# Substitutions in an antibody Fv modelled against a Streptosporangiales amidase

The target is N-acetylmuramoyl-L-alanine amidase from Streptosporangiales.

Target sequence: MTINIVKRSAWNARPPRDPDAVVKVPWSKRIEFVVHHTEGPTTQTPREIQDFHMDERGWNDIGYNFLVRDDGTVYEGRGWDVRGAHATDHNVSGIGCSYIGMNSPTDAVKMAIRALYDEACAKAGRTLAKRAHLQVGNTDCPGTKLLAWVEAGMPVPAAAGADLPSDDDRLA

Starting Fv sequence: VH: EVQLVQSGAEVKKPGSSVKVSCKASGYTSTLALMHWVRQAPGQGLEWIGEIVTEYGFTNYNQKFKDRATLTVDKSTSTAYMELSSLRSEDTAVYYCARFEIFINPDDESVIWGQGTLVTVSS VL: DIQMTQSPSSVSASVGDRVTITCKASQGIDNYLAWYQQKPGKSPKLLIYAGNNLASGVPSRFSDSGSGTDFTLTISSLQPEDFATYFCQQDESPPRTFGGGTKVEIK

The two are predicted to dock like this:
Amino acid sequence: MTINIVKRSAWNARPPRDPDAVVKVPWSKRIEFVVHHTEGPTTQTPREIQDFHMDERGWNDIGYNFLVRDDGTVYEGRGWDVRGAHATDHNVSGIGCSYIGMNSPTDAVKMAIRALYDEACAKAGRTLAKRAHLQVGNTDCPGTKLLAWVEAGMPVPAAAGADLPSDDDRLA
Amino acid sequence: EVQLVQSGAEVKKPGSSVKVSCKASGYTSTLALMHWVRQAPGQGLEWIGEIVTEYGFTNYNQKFKDRATLTVDKSTSTAYMELSSLRSEDTAVYYCARFEIFINPDDESVIWGQGTLVTVSS
Amino acid sequence: DIQMTQSPSSVSASVGDRVTITCKASQGIDNYLAWYQQKPGKSPKLLIYAGNNLASGVPSRFSDSGSGTDFTLTISSLQPEDFATYFCQQDESPPRTFGGGTKVEIK
Repeated sequence: MTINIVKRSAWNARPPRDPDAVVKVPWSKRIEFVVHHTEGPTTQTPREIQDFHMDERGWNDIGYNFLVRDDGTVYEGRGWDVRGAHATDHNVSGIGCSYIGMNSPTDAVKMAIRALYDEACAKAGRTLAKRAHLQVGNTDCPGTKLLAWVEAGMPVPAAAGADLPSDDDRLA
Repeated sequence: EVQLVQSGAEVKKPGSSVKVSCKASGYTSTLALMHWVRQAPGQGLEWIGEIVTEYGFTNYNQKFKDRATLTVDKSTSTAYMELSSLRSEDTAVYYCARFEIFINPDDESVIWGQGTLVTVSS
Repeated sequence: DIQMTQSPSSVSASVGDRVTITCKASQGIDNYLAWYQQKPGKSPKLLIYAGNNLASGVPSRFSDSGSGTDFTLTISSLQPEDFATYFCQQDESPPRTFGGGTKVEIK
């Protein structure tokens, strides 16, 4: 099952400010997946976030590798292969994924973020650490609800009738 | 300034296990991968596996997955490689190598331990 | 896993010769290749990493060319201190795998 990712062209992304300053990261250096929130309206578009990062913060591009809207839509930010600007000292080691919102993530957001995490592990060929931004930096990001969910191991909402073991290998 | 100091040479009998230690000396707080690599006499380098020093996640060469165990004790800055069910062909120098992850992925810092000779003989 | 095939297994050369060593990856690794030098009884020493970057203190006679799957280490003018075994290693994706090595011997 593949993740449908809305590519940069589909949300009218600006190119990086300096294309020669784009830094590629090999999968061998990815060891963590860092969950963020934008701390803004759930209606904020990826282009608006990019404009803020580029024009107000002076960054080369949108800071996140991926973004997720409340309806579970996944947007390509800098993508899989590029160093982000999402967590100081963790932009090479970590893929940054941001919920577009504040502290009320939906189940669709959680499912989408977990699907991205699983895909990142498959691409990296290793289990990546599940991290919230505040676990790797001095910040309140990604808010209390996403933090708790990350610390619980990013559980996917259970399907009805799948919750208790009938045998030791239930759901293995 | 940062050095990796490995435990001393060991002589083991077939069927036993060996646990090689690799202590980081000097001060370090950066994210890193600790690799374990061996070299049989007169042979090339053979990758055993890696461990993420901060998180303890491991990846193994399929050849060793049933016999090798990598661990880290963060409180002592010491990594360990344990190899079980030893055979004569496991006779080799065992190296730890620490690959730091920098904010610029084009930068590379690799620190190697001095090596630990493990001899497996009856 | 990405396999690294290195050739030749050995080469005999004289001081001043140009020596080339090749390394082939089983799938694309962009420019994420490292070269190591190992002298008898010593740990490997990093020579070259990603994008033909010389490690600190490595003489300019060492260079790397290639990308994708085919790479070449060149020693432009062999010196007495260059007799050693040379290994390539890919750094594109885990696990980081090594080539079989090339022993460079001085005639």

All structures and binding effects described here come from computational prediction rather than measurement.

## VH p.Glu108Arg

When VH p.Glu108Arg is modelled, the complex is strongly destabilized relative to the starting design. VH Glu108 (numbered sequentially along its chain, like every residue) lies in CDR-H3 and forms a salt bridge with target Lys29. Arginine cannot be placed reliably, but reversing the charge probably exchanges that attraction for repulsion. The starting design remains the parent sequence, the best so far and the basis of the next mutant.

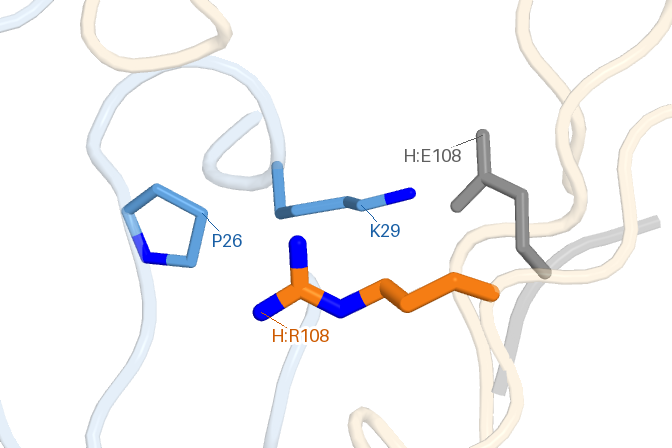
VH p.Glu108Arg is shown with target Pro26 and Lys29, the old side chain in gray, the new in orange and target residues in blue. In every panel, a dashed line is a polar contact in that particular model; a bond that most other predictions lack is treated as absent in the text.

## VL p.Arg96Phe

The sequence containing VL p.Arg96Phe is predicted to bind more tightly than the parent sequence. Arginine at this CDR-L3 position only grazes target Ser28 and Lys29, whereas phenylalanine rests against Ser28. Better packing and the removal of a positive charge near the lysine plausibly outweigh a lost hydrogen bond from the VL Asp91 backbone to target Ser28. The substitution is carried forward.

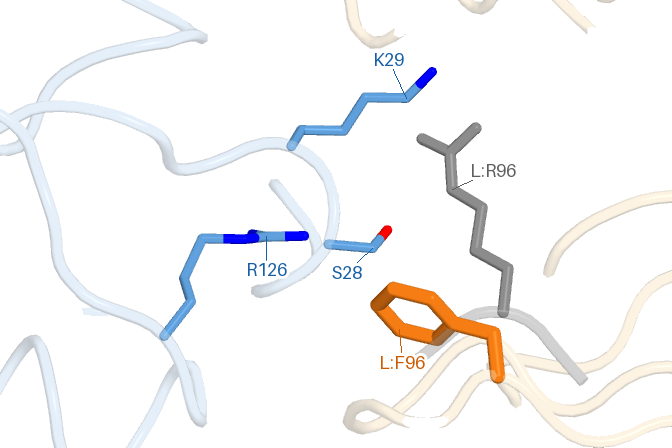
VL p.Arg96Phe is shown with target Ser28, Lys29 and Arg126.

## VH p.Ile103Asp

The VH p.Ile103Asp mutant shows much better predicted binding and becomes the parent sequence. In CDR-H3, isoleucine lies against target Asp89 and hydrogen-bonds through its backbone to target Arg83. Aspartate keeps these contacts and adds hydrogen bonds to the target backbone at Asp89, His90, Asn91 and Val92, and to the Asn91 side chain. The backbones of VL Asp91 and Glu92 also regain bonds to target Ser28.

Backbone amides in a loop can cradle a carboxylate, which may explain why aspartate is favored despite the nearby negative charge of target Asp89.

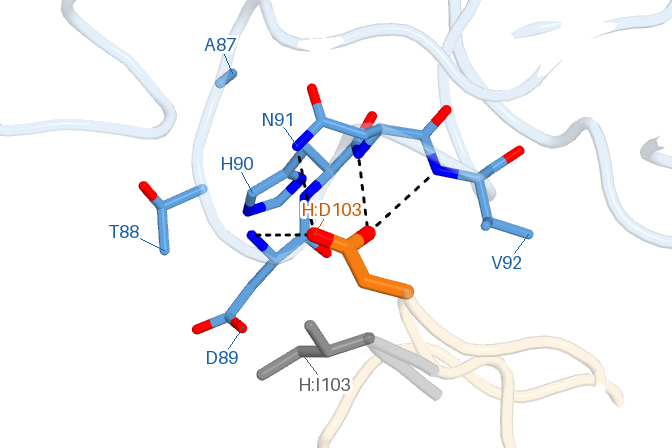
VH p.Ile103Asp is shown with the target loop from Ala87 to Val92.

## VH p.Gly56Glu, p.Asp103Lys and p.Pro105Trp

The binder bearing VH p.Gly56Glu, p.Asp103Lys and p.Pro105Trp is expected to hold the target far less well than the parent sequence. Lysine forms a salt bridge with target Asp89 but forfeits the aspartate's hydrogen bonds. Also in CDR-H3, tryptophan trades proline's contact with target Val23 for Pro26, Lys29 and Val92. In CDR-H2, glycine brushes target Leu171, while glutamate finds no lasting partner. The lost hydrogen bonds are a likely cost, although the three effects cannot be separated.

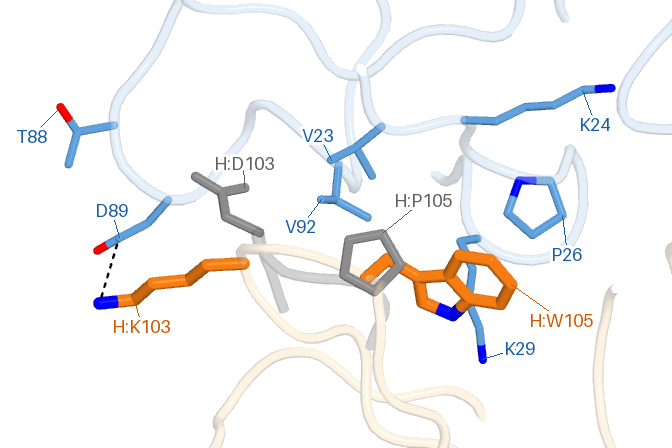
VH p.Asp103Lys and p.Pro105Trp are shown with target residues including Val23, Pro26, Lys29, Asp89 and Val92.

## VL p.Tyr32Phe

When VL p.Tyr32Phe is modelled, the stability of the complex is essentially unaffected. The CDR-L1 tyrosine sits against target Pro26, and phenylalanine extends this contact to Lys24 and Val25. The hydroxyl appears dispensable, but removing it brings no clear advantage, so the parent sequence stands.

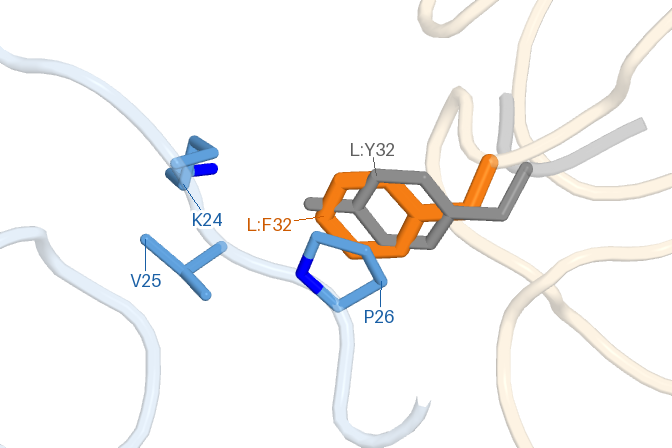
VL p.Tyr32Phe is shown with target Lys24, Val25 and Pro26.

## VH p.Phe57Leu

The sequence containing VH p.Phe57Leu is predicted to bind about as tightly as the parent sequence and is not adopted. Both side chains cover target Thr127, Leu128 and Ala129, suggesting that this CDR-H2 position does not need an aromatic ring. Hydrogen bonds from VH Tyr55 to target Arg131 and from VL Glu92 to target Ser28 disappear without an evident net cost.

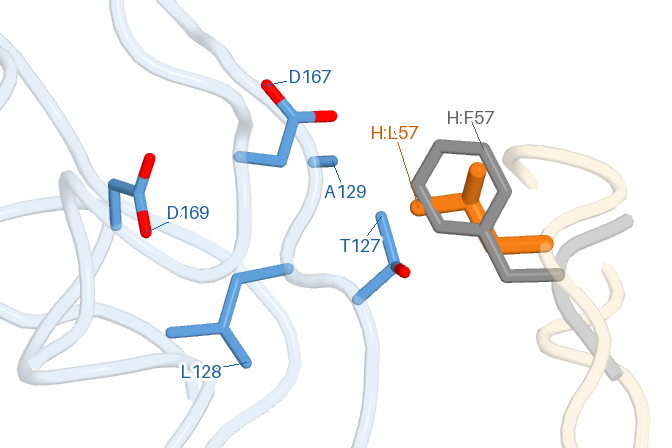
VH p.Phe57Leu is shown with target Thr127, Leu128, Ala129, Asp167 and Asp169.

## VH p.Gly56Tyr, p.Phe57Asn and p.Asp103Val

The mutant combining VH p.Gly56Tyr, p.Phe57Asn and p.Asp103Val shows much poorer predicted binding. Tyrosine makes no persistent contact in place of glycine. Asparagine hydrogen-bonds to the backbone of target Thr127 but retains phenylalanine's packing only at Ala129. Valine, like the earlier isoleucine, contacts target Arg83 and Asp89 but offers the loop no side-chain hydrogen bonds. That deficit probably contributes, though no substitution is tested alone here.

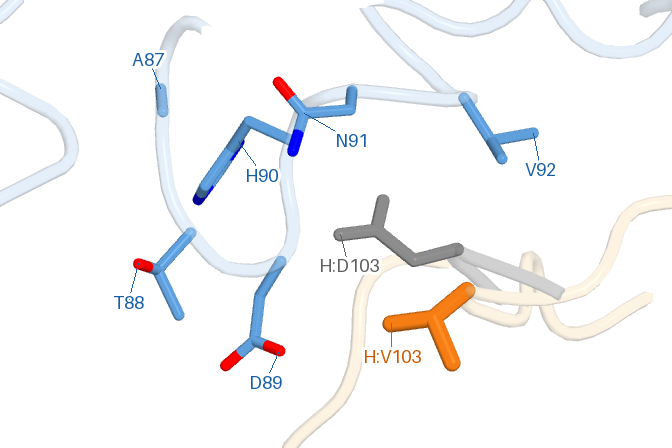
VH p.Asp103Val is shown with target residues Ala87 to Val92.

## VL p.Pro94Thr

The binder bearing VL p.Pro94Thr is expected to hold the target less well than the parent sequence. The CDR-L3 proline nestles against target Gly125, whereas threonine hydrogen-bonds to that residue's backbone. The new bond apparently fails to compensate for the fit or rigidity of the proline ring.

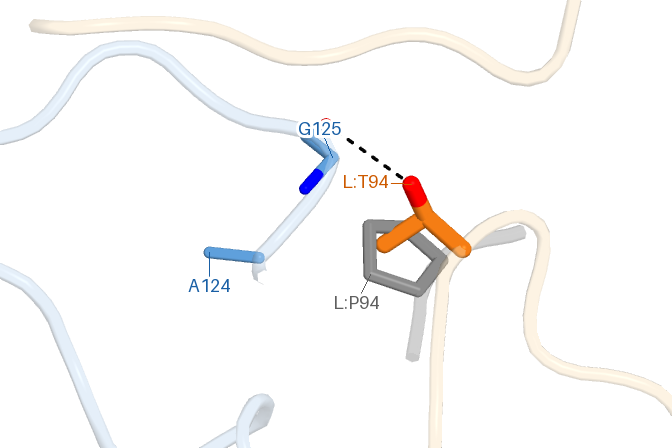
VL p.Pro94Thr is shown with target Ala124 and Gly125.

## VL p.Glu92Arg

When VL p.Glu92Arg is modelled, the complex is destabilized. This CDR-L3 residue loses its main-chain hydrogen bond with target Ser28, instead lying against target Trp27 and bonding to the backbone of target Lys123. Other contacts change too, including loss of the salt bridge between VL Asp30 and target Lys24. Accommodating arginine may therefore shift the interface at a cost greater than the local gain.

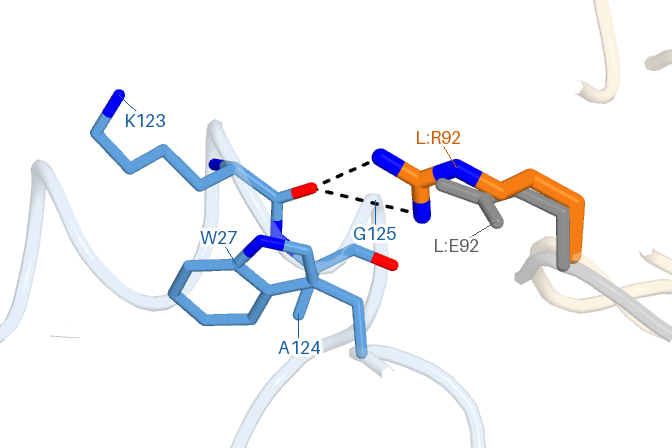
VL p.Glu92Arg is shown with target Trp27, Lys123, Ala124 and Gly125, with the old binder superposed on the new pose.

## VL p.Pro94Leu

The sequence containing VL p.Pro94Leu is predicted to bind more loosely than the parent sequence. Leucine gives up proline's packing against target Gly125 and makes only glancing contact with target Arg126. Since polar and hydrophobic replacements both fall short, proline's shape or its restraint of CDR-L3 seems to matter.

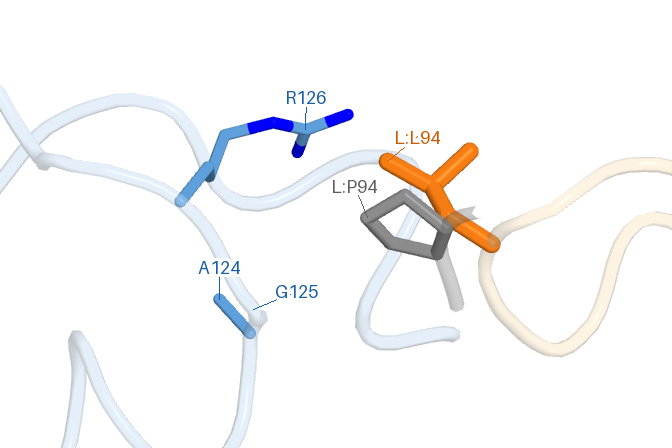
VL p.Pro94Leu is shown with target Ala124, Gly125 and Arg126.

## VH p.Val52Ile, VH p.Pro105Val and VL p.Tyr32Met

The mutant combining VH p.Val52Ile, VH p.Pro105Val and VL p.Tyr32Met shows much poorer predicted binding. Isoleucine in CDR-H2 still meets target Ile31, valine in CDR-H3 keeps target Val23 and adds Val92, and methionine still meets target Pro26. Although VL Glu92 loses its backbone bond to target Ser28, these largely preserved contacts do not explain so large a decline.

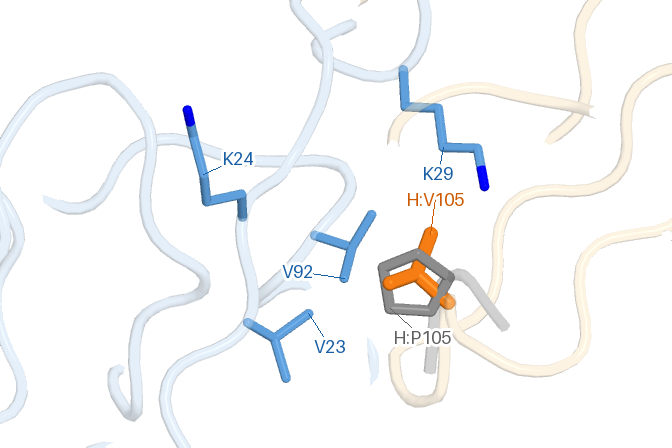
VH p.Pro105Val is shown with target Val23, Lys24, Lys29 and Val92.

## VH p.Glu100Ser

The binder bearing VH p.Glu100Ser is expected to hold the target far less well than the parent sequence. Neither residue makes sustained contact with the target, although neighboring VH Ile101 loses its packing against target Lys29. Direct contacts explain little here; the glutamate may support the conformation of CDR-H3.

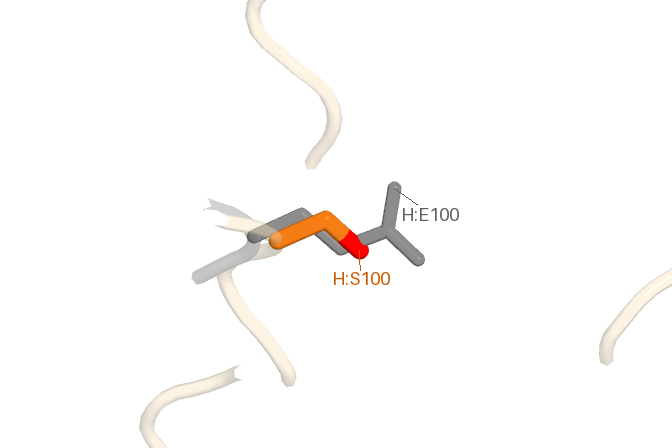
VH p.Glu100Ser is shown with no target residue near enough to be drawn.

## VH p.Asp103Asn

When VH p.Asp103Asn is modelled, the complex is strongly destabilized. Asparagine preserves the bond from its backbone to target Arg83 but loses the network spanning target Asp89 to Val92. Because the two side chains are nearly the same size, this result points to the carboxylate itself: a neutral amide replaces an accepting oxygen with a donor group, probably a poor match for the loop.

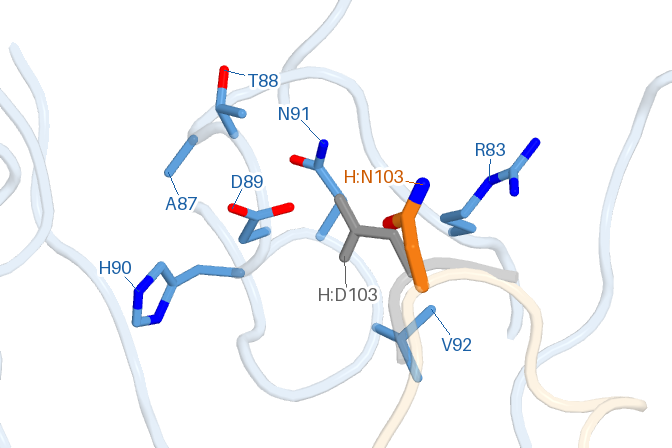
VH p.Asp103Asn is shown with target Arg83 and Ala87 to Val92.

## VH p.Glu50Tyr, p.Phe57Ala and p.Asn104Phe

The sequence containing VH p.Glu50Tyr, p.Phe57Ala and p.Asn104Phe is predicted to bind far more loosely than the parent sequence. In CDR-H2, tyrosine replaces the salt bridge to target Arg126 with a hydrogen bond and packing, while alanine loses contact with target Thr127 to Ala129. In CDR-H3, phenylalanine leans on target Arg83, which asparagine scarcely reaches. The CDR-H2 losses plausibly dominate, but individual contributions remain unresolved.

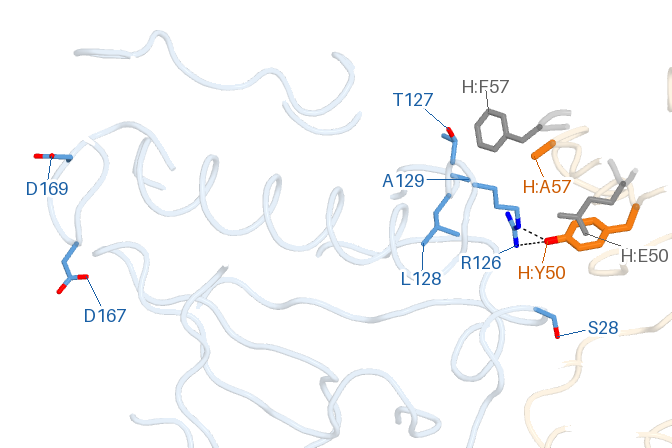
VH p.Phe57Ala and p.Glu50Tyr are shown with target residues including Ser28 and Arg126 to Ala129.

## VH p.Ile101Tyr

The VH p.Ile101Tyr mutant shows much poorer predicted binding. Like isoleucine, tyrosine at this CDR-H3 position contacts target Lys29, Ile31, Val92 and Ser93, and it adds a hydrogen bond to the Lys29 backbone. VL Asp91 also gains a salt bridge with that lysine. However, VH Asp103 loses its bond to target Val92, VH Leu33 leaves target Ile31, and VL Glu92 loses its bond to target Ser28. The larger ring seems to displace useful contacts.

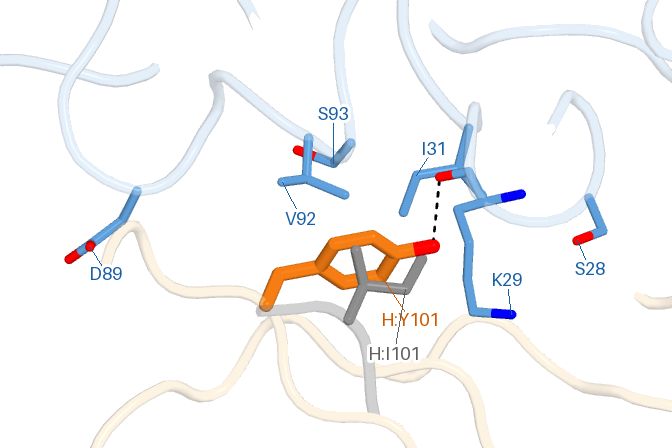
VH p.Ile101Tyr is shown with target residues including Lys29, Ile31, Val92 and Ser93.

## VH p.Thr53Pro, VH p.Phe57Leu and VL p.Tyr32Phe

The binder bearing VH p.Thr53Pro, VH p.Phe57Leu and VL p.Tyr32Phe is expected to hold the target better than the parent sequence, and all three substitutions are retained. VH Leu57 preserves packing against target Thr127 to Ala129, and VL Phe32 broadens contact from target Pro26 to include Lys24 and Val25. Neither threonine nor proline at VH position 53 engages the target consistently. Since the other two substitutions are individually neutral, proline may help by stiffening CDR-H2, but a joint effect is also possible.

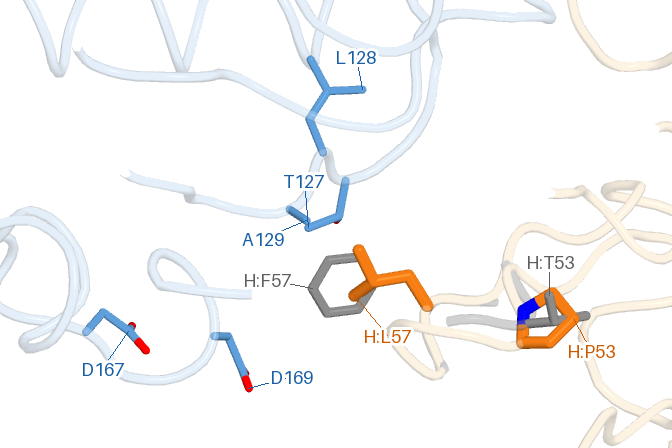
VH p.Phe57Leu and p.Thr53Pro are shown with target Thr127, Leu128, Ala129, Asp167 and Asp169.

## The resulting sequence and the target's preferences

This last mutant ranks highest overall, with far better predicted binding than the starting design and a confidently modelled interface. It carries VH p.Thr53Pro, p.Phe57Leu and p.Ile103Asp, together with VL p.Tyr32Phe and p.Arg96Phe.

Final Fv sequence: VH: EVQLVQSGAEVKKPGSSVKVSCKASGYTSTLALMHWVRQAPGQGLEWIGEIVPEYGLTNYNQKFKDRATLTVDKSTSTAYMELSSLRSEDTAVYYCARFEIFDNPDDESVIWGQGTLVTVSS VL: DIQMTQSPSSVSASVGDRVTITCKASQGIDNFLAWYQQKPGKSPKLLIYAGNNLASGVPSRFSDSGSGTDFTLTISSLQPEDFATYFCQQDESPPFTFGGGTKVEIK

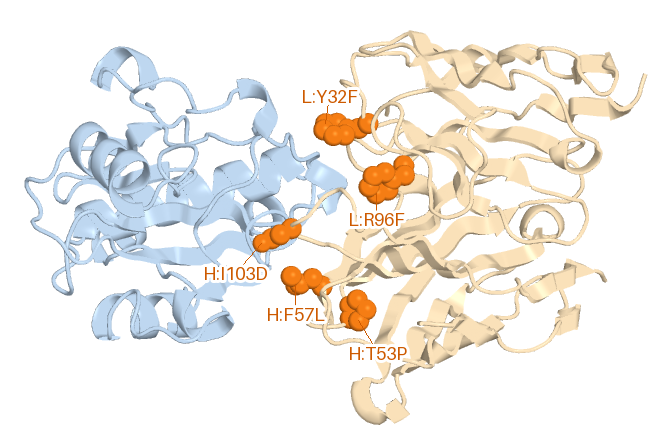
The final complex is shown with the target in pale blue, the binder in pale orange and side chains that differ from the start as orange spheres.

The predictions most clearly favor aspartate at VH position 103, where a short carboxylate engages the target backbone from Asp89 to Val92. They also favor acidic partners for the target's basic residues: VH Glu108 for Lys29 and, on less direct evidence, VH Glu50 for Arg126 and VL Asp30 for Lys24. VH Tyr55, which is not varied, adds hydrogen bonds to target Glu32 and Arg131.

Around these polar contacts, the models prefer fitted nonpolar side chains: VH Ile101 against target Ile31 and Val92, leucine or phenylalanine at VH position 57 along target Thr127 to Ala129, and VL Phe96 against target Ser28. Either tyrosine or phenylalanine serves at VL position 32, beside target Pro26.

The predictions disfavor arginine at VH position 108 or VL position 92, a bulky tyrosine at VH position 101, and even the close analogue asparagine at VH position 103. They also support keeping VL Pro94 and VH Glu100, whose value may lie in shaping the loops that meet the target.